The target is a DUF4258 domain-containing protein from Gemmataceae bacteria, possibly a single domain of it. The site spans its N-terminal stretch and the loops and strands nearby, and the binder is a nanobody. All structures and binding effects here are predicted by computation, not measured.

Target sequence: MAQFLWIDWNQAKLAMHHLSTDEVEFAWEHRRDVAEWDEPEPGVESYGRVPNGRWVKIIWRHNGLGDEDLVFVITAYHVPVPPGRINH

Starting nanobody: QVQLQESGGGLVQAGGSLRVSCAASGRTSNILVMAWFRQAPGKEREFLAAMTNRGRALYGDSVRGRFTISRDYAKNSVDLQLDGLRPEDTAVYYCAARVVDTSSPWGTLYDYWGQGTQVTVSS

Backbone model:
């Protein structure tokens, strides 16, 4: 099970976008990953639905401690639809 | 910046116990997680346990049930209780902290390491 690393900084970014940590964790657990990069800092771009059905874009990274996923969310916000087709 | 100081290592007989401690100083408010690793000569560094800044504990598979990570608020430290020690647990035990640099818009992650504390388990 993933464990999320929240500090004041990333929680404030969610609050600016009217998202709770619970909503972002839910969307992350049901996510589809669409991009991954190493620069300027490592990141993953993912899309998932929050419990009310709205799409959320999540920018996050792995933290690489042990076998468990430690997840650092950089930011997240509502989007009207994800890019391209992510339903397979 | 963050500085880490390990303590509590030493020589112990098989079946014995030790408690190693890691005190963090400096700019500690942006620490995401503190962790314990160990490294025996000629082996890769091995993850043992981590404590997140929210009080969640994580354990490596090889030590689950034998080692316990905890926070000591009186000592401002993150401790690892080593129980049921065996000679194969002989290693240098390292504390590490993962810290966020919030001056970057991405929240750059840095890892800081202590110098290590030797644990030696005799048969």
């Amino acid at each position: 099970m993933a464990q999320f690393l929240w500090i004041d900084w990333n929680q404030a970014k969610l609050a600016m976008h009217h998202l709770s940590t619970d909503e972002v964790e839910f969307a992350w657990e049901h996510r589809r990953d669409v991009a991954e990069w190493d620069e300027p800092e490592p990141g993953v771009e993912s899309y998932g639905r929050v419990p009310n059905g709205r799409w959320v874009k999540i920018i996050w990274r792995h933290n690489g401690l042990g076998d468990e996923d430690l997840v650092f969310v950089i930011t997240a916000y509502h989007v009207p639809v994800p890019p391209g087709r992510i339903n397979h | 910046q963050v500085q880490l100081q390990e303590s509590g290592g030493g020589l112990v007989q098989a079946g014995g116990s030790l408690r190693v401690s890691c005190a963090a100083s400096g700019r500690t408010s942006n620490i995401l997680v503190m962790a314990w690793f160990r490294q025996a000569p000629g082996k890769e560094r091995e993850f043992l346990a981590a404590m997140t800044n929210r009080g969640r504990a994580l354990y490596g598979d090889s030590v689950r049930g034998r080692f316990t990570i905890s926070r000591d608020y009186a000592k401002n430290s993150v401790d690892l209780q080593l129980d049921g020690l065996r000679p194969e647990d002989t290693a240098v035990y390292y504390c590490a902290a993962r810290v966020v640099d919030t001056s970057s818009p991405w929240g750059t992650l840095y890892d800081y390491w202590g110098q290590g504390t030797q644990v030696t388990v005799s048969s």

Numbering runs sequentially along each chain. Every mutation is in the nanobody, and each candidate is compared with the parent sequence, the best design so far.

## Position 56

Arg56 in CDR2 only grazes the target's Gln3. What is the expected effect of R56G on binding?

It is expected to enhance binding, and Gly56 is carried forward. Glycine makes the same faint contact, so the gain may come from a more flexible backbone or from shedding a long, charged side chain.

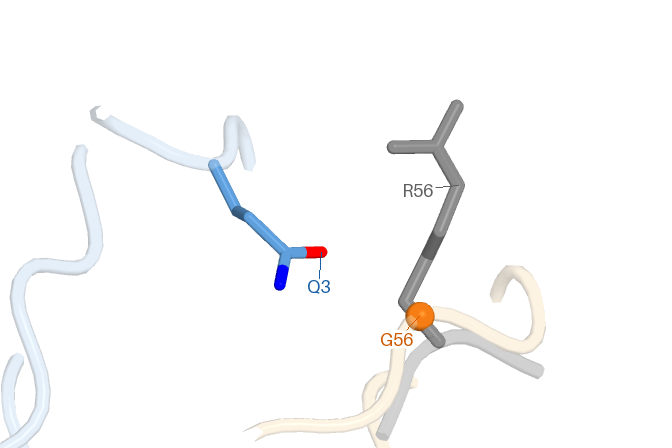
R56G beside the target's Gln3, with the old side chain gray, the new one orange and target residues blue. Throughout, dashed lines are the polar contacts of just the one model drawn; the text counts only contacts that most of the models share.

## Positions 58 and 105

Leu58 in CDR2 rests against the target's Gln3, Glu68 and Leu70, while the backbone of Pro105 in CDR3 hydrogen-bonds to the target's Lys13. Which way does affinity move with L58N and P105I?

Sharply downward, by prediction. The candidate cannot be placed reliably on the target. Either losing a hydrophobic contact or loosening CDR3 could be responsible.

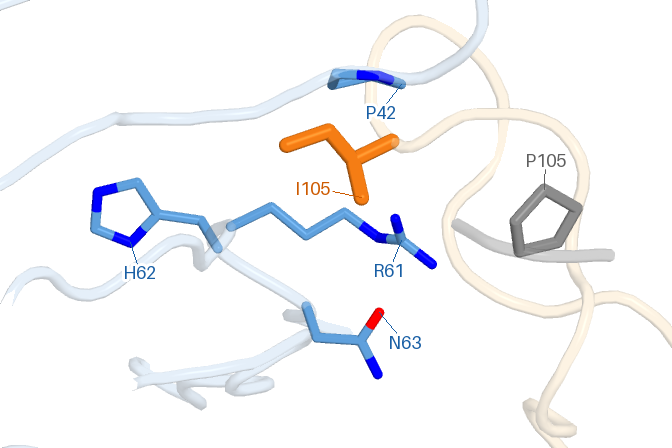
P105I overlaid on the parent's pose, near target residues Pro42, Arg61, His62 and Asn63.

## Positions 98 and 100

In CDR3, Arg98 hydrogen-bonds to the target's Gly64 backbone and touches its Leu65, and Val100 meets its Phe72. Does binding change with R98K and V100I?

Predicted binding deteriorates greatly, and no dependable complex emerges. Both mutations are conservative, but lysine offers fewer hydrogen-bond donors and isoleucine needs more room, and either may matter.

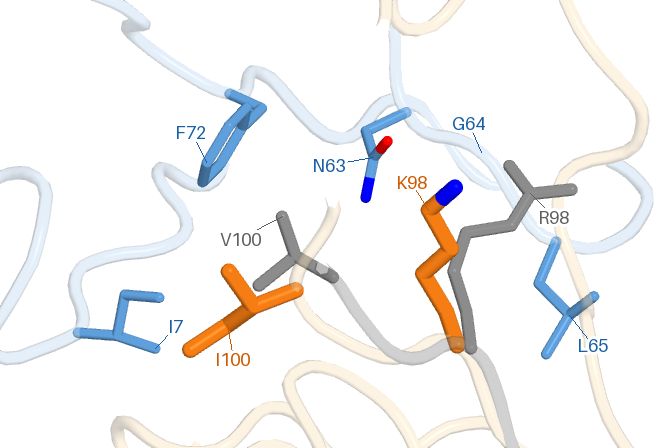
R98K and V100I overlaid on the parent's pose, with target residues Ile7, Asn63, Gly64, Leu65 and Phe72.

## Positions 102 and 108

In CDR3, Thr102 lies against the target's Trp9 and bonds to it through the backbone, while Thr108 touches and hydrogen-bonds to the target's Glu41. What should T102R and T108H do?

They are expected to diminish binding severely, leaving the binding mode uncertain. Larger side chains may not fit where the compact threonines sit.

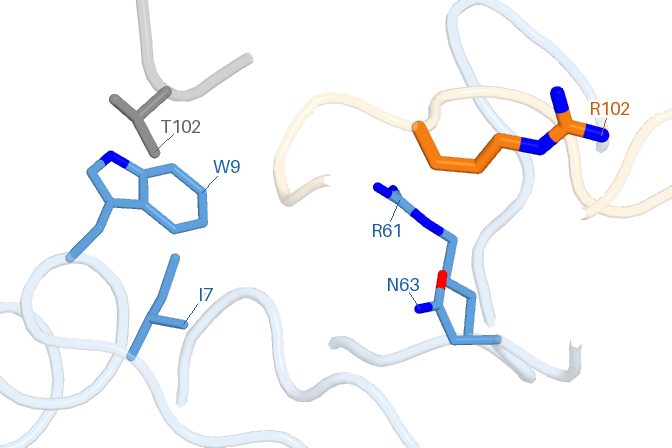
T102R overlaid on the parent's pose, near target residues Ile7, Trp9, Arg61 and Asn63.

## Position 32

Leu32 in CDR1 nestles against the target's hydrophobic Leu5, Ile7 and Phe72. Where does affinity go with L32I?

Far downward in the prediction, with no trustworthy placement. The side chain stays hydrophobic and equally large, so its shape may be what this sequence cannot accommodate.

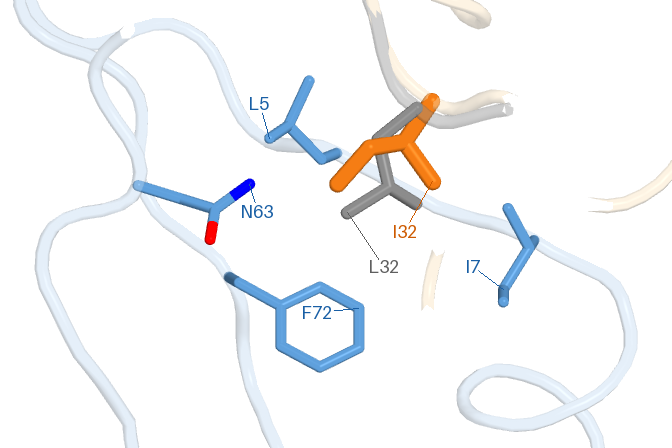
L32I overlaid on the parent's pose, with target residues Leu5, Ile7, Asn63 and Phe72.

## Positions 32, 35 and 53

Leu32 meets the target's Leu5, Ile7 and Phe72, Ala35 in CDR1 touches its Leu65, and Asn53 in CDR2 hydrogen-bonds to its Trp6 backbone. In which direction, if any, do L32I, A35T and N53Q shift binding?

Upward: modelled binding improves, and all three are carried forward. Ile32 keeps leucine's partners, Thr35 brushes the target's Asp67, and Gln53 lies against its Ile7. Since L32I alone fares badly, one or both companions apparently change what position 32 can accept.

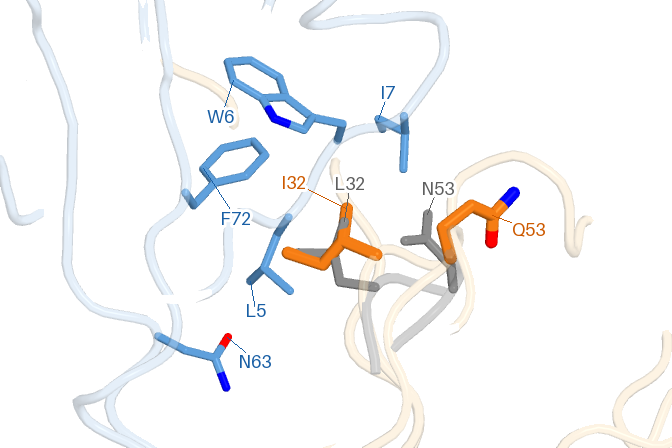
L32I and N53Q with target residues Leu5, Trp6, Ile7, Asn63 and Phe72.

## Positions 56 and 109

Gly56 skims the target's Gln3, and Leu109 in CDR3 leans on its Phe72. What effect is expected from G56Q and L109I?

They are expected to diminish binding. Gln56 gains a hydrogen bond to the target's Gln3, but the nanobody's Ala57 loses its own, and Ile109 trades the target's Phe72 for Asn63. Giving up that hydrophobic contact may contribute.

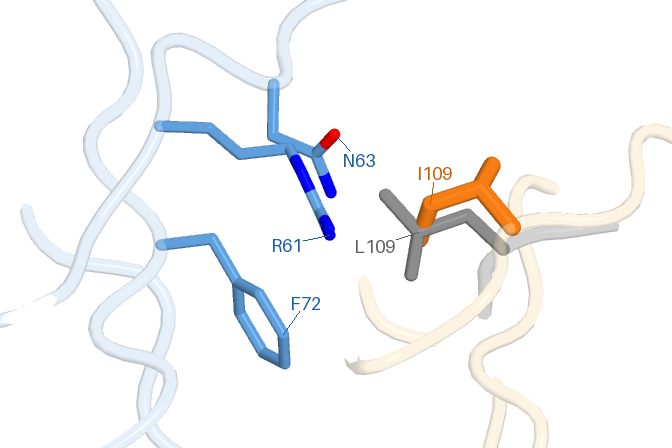
L109I with target residues Arg61, Asn63 and Phe72.

## Position 56

Gly56 has only its faint contact with the target's Gln3. Which way does affinity move when G56R restores the arginine?

Steeply downward, as computed. Arg56 settles against the target's Gln3, but the nanobody's Ile32 and Val33 both lose the target's Leu5. A long side chain here may nudge CDR1 off its hydrophobic patch.

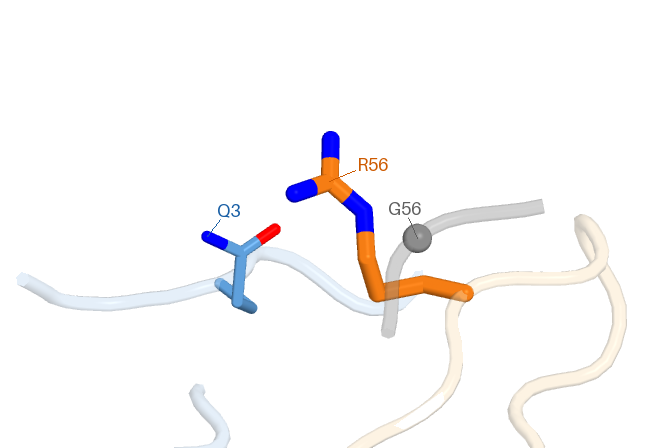
G56R beside the target's Gln3.

## Positions 32, 53 and 105

Ile32 touches the target's Leu5, Ile7 and Phe72, Gln53 touches its Ile7, and Pro105 bonds through the backbone to its Lys13. Does binding shift with I32L, Q53N and P105S?

Predicted binding deteriorates. Asn53 regains the bond to the target's Trp6 and Ser105 keeps the one to Lys13, but the nanobody's Leu32 and Val33 lose the target's Leu5. That looser hydrophobic fit is a possible cause.

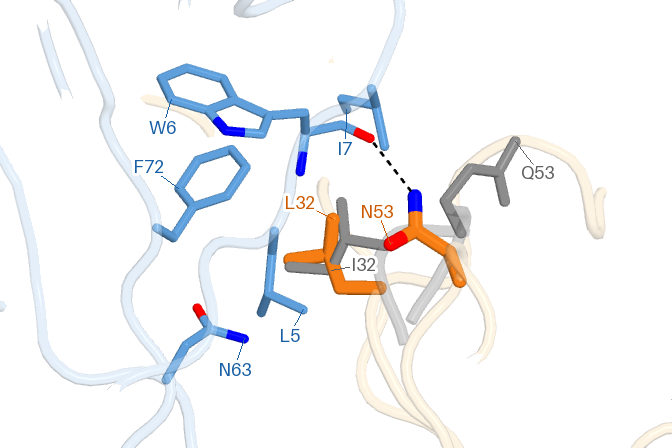
I32L and Q53N with target residues Leu5, Trp6, Ile7, Asn63 and Phe72.

## Positions 32 and 33

In CDR1, Ile32 and Val33 share the target's Leu5, and Ile32 also reaches its Ile7 and Phe72. What is expected of I32W and V33Y?

They are expected to weaken binding greatly. Trp32 spreads to the target's His62, Asn63, Leu70 and Val71 but leaves Ile7, while Tyr33 moves to its Leu65 and Leu70. The nanobody's Gln53 and Arg54 lose contacts, suggesting that the rings push CDR2 out of place.

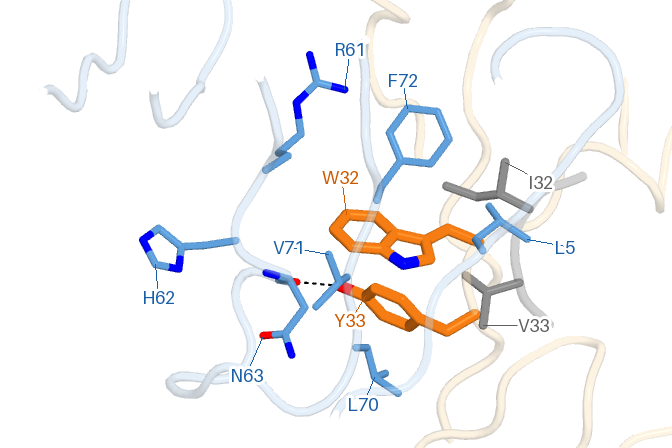
I32W and V33Y among target residues including Leu5, His62, Asn63, Leu70 and Phe72.

## Position 98

Arg98 now hydrogen-bonds to the side chain and backbone of the target's Asn63 and touches its Leu65. Where does R98Y take affinity?

Far downward, by prediction, and the complex cannot be modelled with confidence. A rigid tyrosine probably cannot reproduce arginine's reach and hydrogen bonding along this target loop.

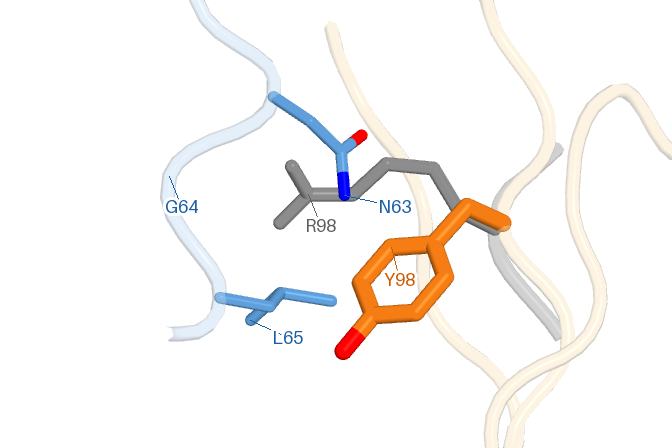
R98Y overlaid on the parent's pose, with target residues Asn63, Gly64 and Leu65.

## Positions 50 and 102

Ala50 in CDR2 just reaches the target's Leu70, and Thr102 touches and bonds to its Trp9. How, if at all, do A50L and T102L alter binding?

Computed binding deteriorates badly. Leu50 meets the target's Asp67 and Leu70, while Leu102 stays on its Trp9 without the backbone bond. The nanobody's Ile32 and Val100 also lose the target's Phe72 and Trp9 respectively, so the added bulk may pry the surfaces apart.

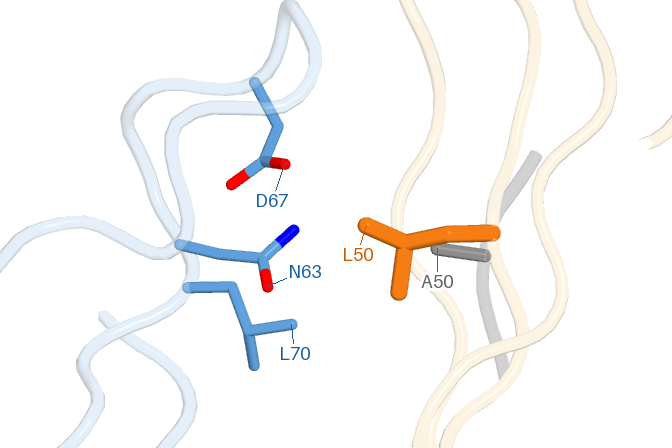
A50L with target residues Asn63, Asp67 and Leu70.

## Positions 32, 54 and 106

Ile32 sits on the target's hydrophobic patch, and Arg54 in CDR2 touches the target's Trp6 and hydrogen-bonds to its Gln11. Trp106 in CDR3 rests on the target's Pro40 and bonds through the backbone to its Arg61. What should I32F, R54H and W106E do?

They are expected to diminish binding drastically, and no credible placement results. Glu106 could be repelled by the target's nearby Glu41, but all three loops change, so the cause is unresolved.

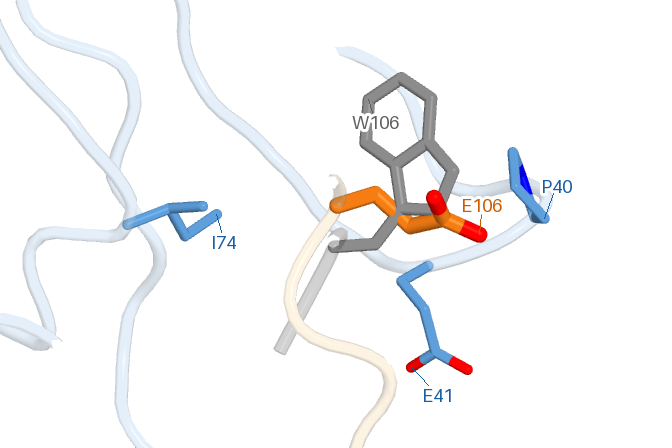
W106E with target residues Pro40, Glu41 and Ile74.

## Position 108

Thr108 both touches and hydrogen-bonds to the target's Glu41. Which way does affinity move with T108N?

Strongly downward in the model. Asn108 still touches the target's Glu41 but loses the hydrogen bond, and some CDR1 and CDR2 contacts slip too. Threonine's hydroxyl seems positioned for this carboxylate in a way that an amide is not.

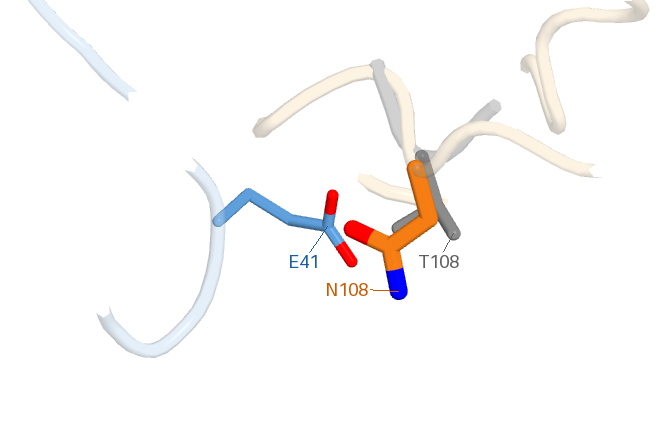
T108N beside the target's Glu41.

## Positions 33 and 105

Val33 lies against the target's Leu5, and the Pro105 backbone bonds to its Lys13. Is binding changed by V33L and P105T?

Predicted binding deteriorates severely, with no reliable arrangement of the pair. Leucine may crowd CDR1, or threonine may relax a CDR3 turn that proline holds.

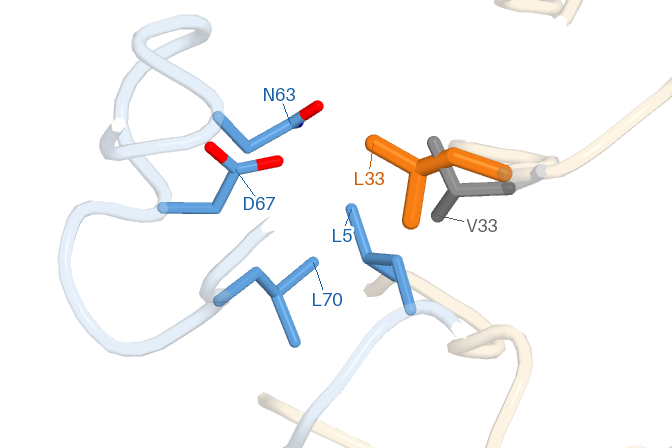
V33L overlaid on the parent's pose, with target residues Leu5, Asn63, Asp67 and Leu70.

## Positions 54 and 105

Arg54 engages the target's Trp6 and Gln11, and Pro105 has its backbone bond to the target's Lys13. What is the expected effect of R54D and P105M?

They are expected to diminish binding. Met105 preserves the backbone bond, but Asp54 makes no lasting contact with the target. The short, acidic side chain probably cannot reach arginine's partners, though losing proline may also count.

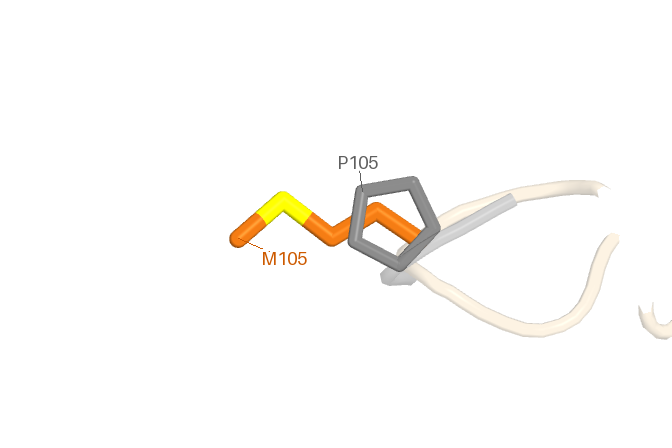
P105M, with no target residue close enough to draw.

## Positions 32, 104 and 106

Ile32 meets the target's Leu5, Ile7 and Phe72. In CDR3, Ser104 grazes the target's Trp9, while Trp106 covers its Pro40 and bonds to its Arg61. Where does affinity go with I32L, S104Y and W106L?

Downward, as predicted. Leu32 keeps the same partners, and Tyr104 gains nothing. Leu106 retains the backbone bond but loses the target's Pro40, which may need a broad ring against it.

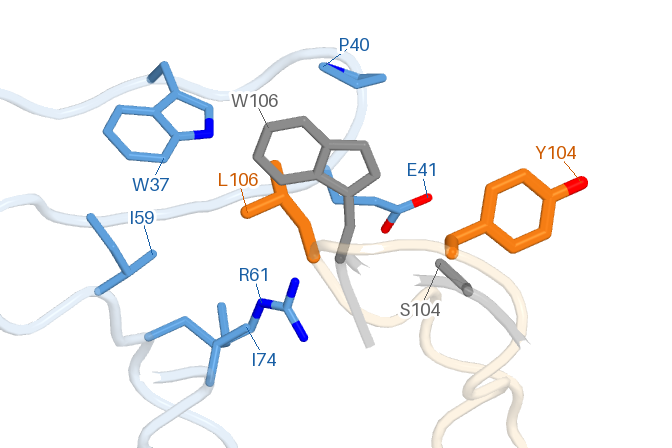
W106L and S104Y among target residues including Trp37, Pro40, Glu41, Arg61 and Ile74.

## Positions 58 and 59

In CDR2, Leu58 touches the target's Asp67, Asp69 and Leu70, while Tyr59 has no persistent target contact. In which direction, if any, do L58V and Y59F shift binding?

Upward: computed binding improves, and both are carried forward. Val58 exchanges the target's Asp67 for Gln3, Phe59 stays out of contact, and the nanobody's Trp106 loses its bond to the target's Arg61. Valine may sit more comfortably here, but the contacts do not clearly explain the gain.

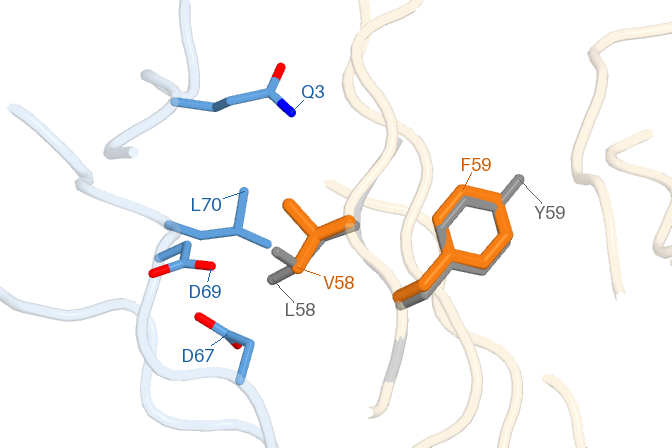
L58V and Y59F with target residues Gln3, Asp67, Asp69 and Leu70.

## What does this target want from a binder?

The best design carries L32I, A35T, N53Q, R56G, L58V and Y59F. It is predicted to bind far better than the start, with moderate confidence in its interface.

Final nanobody: QVQLQESGGGLVQAGGSLRVSCAASGRTSNIIVMTWFRQAPGKEREFLAAMTQRGGAVFGDSVRGRFTISRDYAKNSVDLQLDGLRPEDTAVYYCAARVVDTSSPWGTLYDYWGQGTQVTVSS

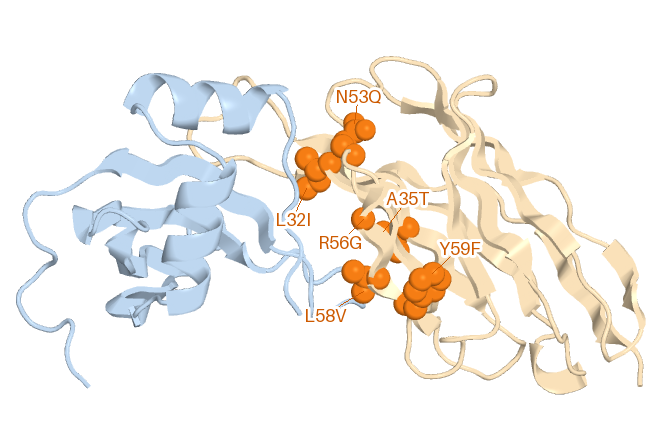
The final complex, with the target pale blue, the nanobody pale orange and the side chains that differ from the start as orange spheres.

The predictions favor modestly sized hydrophobic side chains over the target's Leu5, Ile7, Trp9, Leu70 and Phe72, supplied by the nanobody's Ile32, Val33, Val58, Val100 and Leu109. Ile32 is favored only in company with Thr35 and Gln53. The nanobody's Trp106 adds a broad ring against the target's Pro40 and Glu41.

Around these, the predictions favor well-placed hydrogen bonds: nanobody Arg98 to target Asn63, Thr108 to Glu41, Arg54 to Gln11 and Thr21, and the Thr102 backbone to Trp9. Single mutations support Arg98, Thr108 and Gly56 most directly, while the other preferences rest on combined changes.

The models argue against arginine at nanobody position 56 and, less directly, against large rings at 32 and 33, extra bulk at 50 and 102, acids at 54 and 106, and replacing Pro105. A new contact is often not worth having when it displaces those already in place.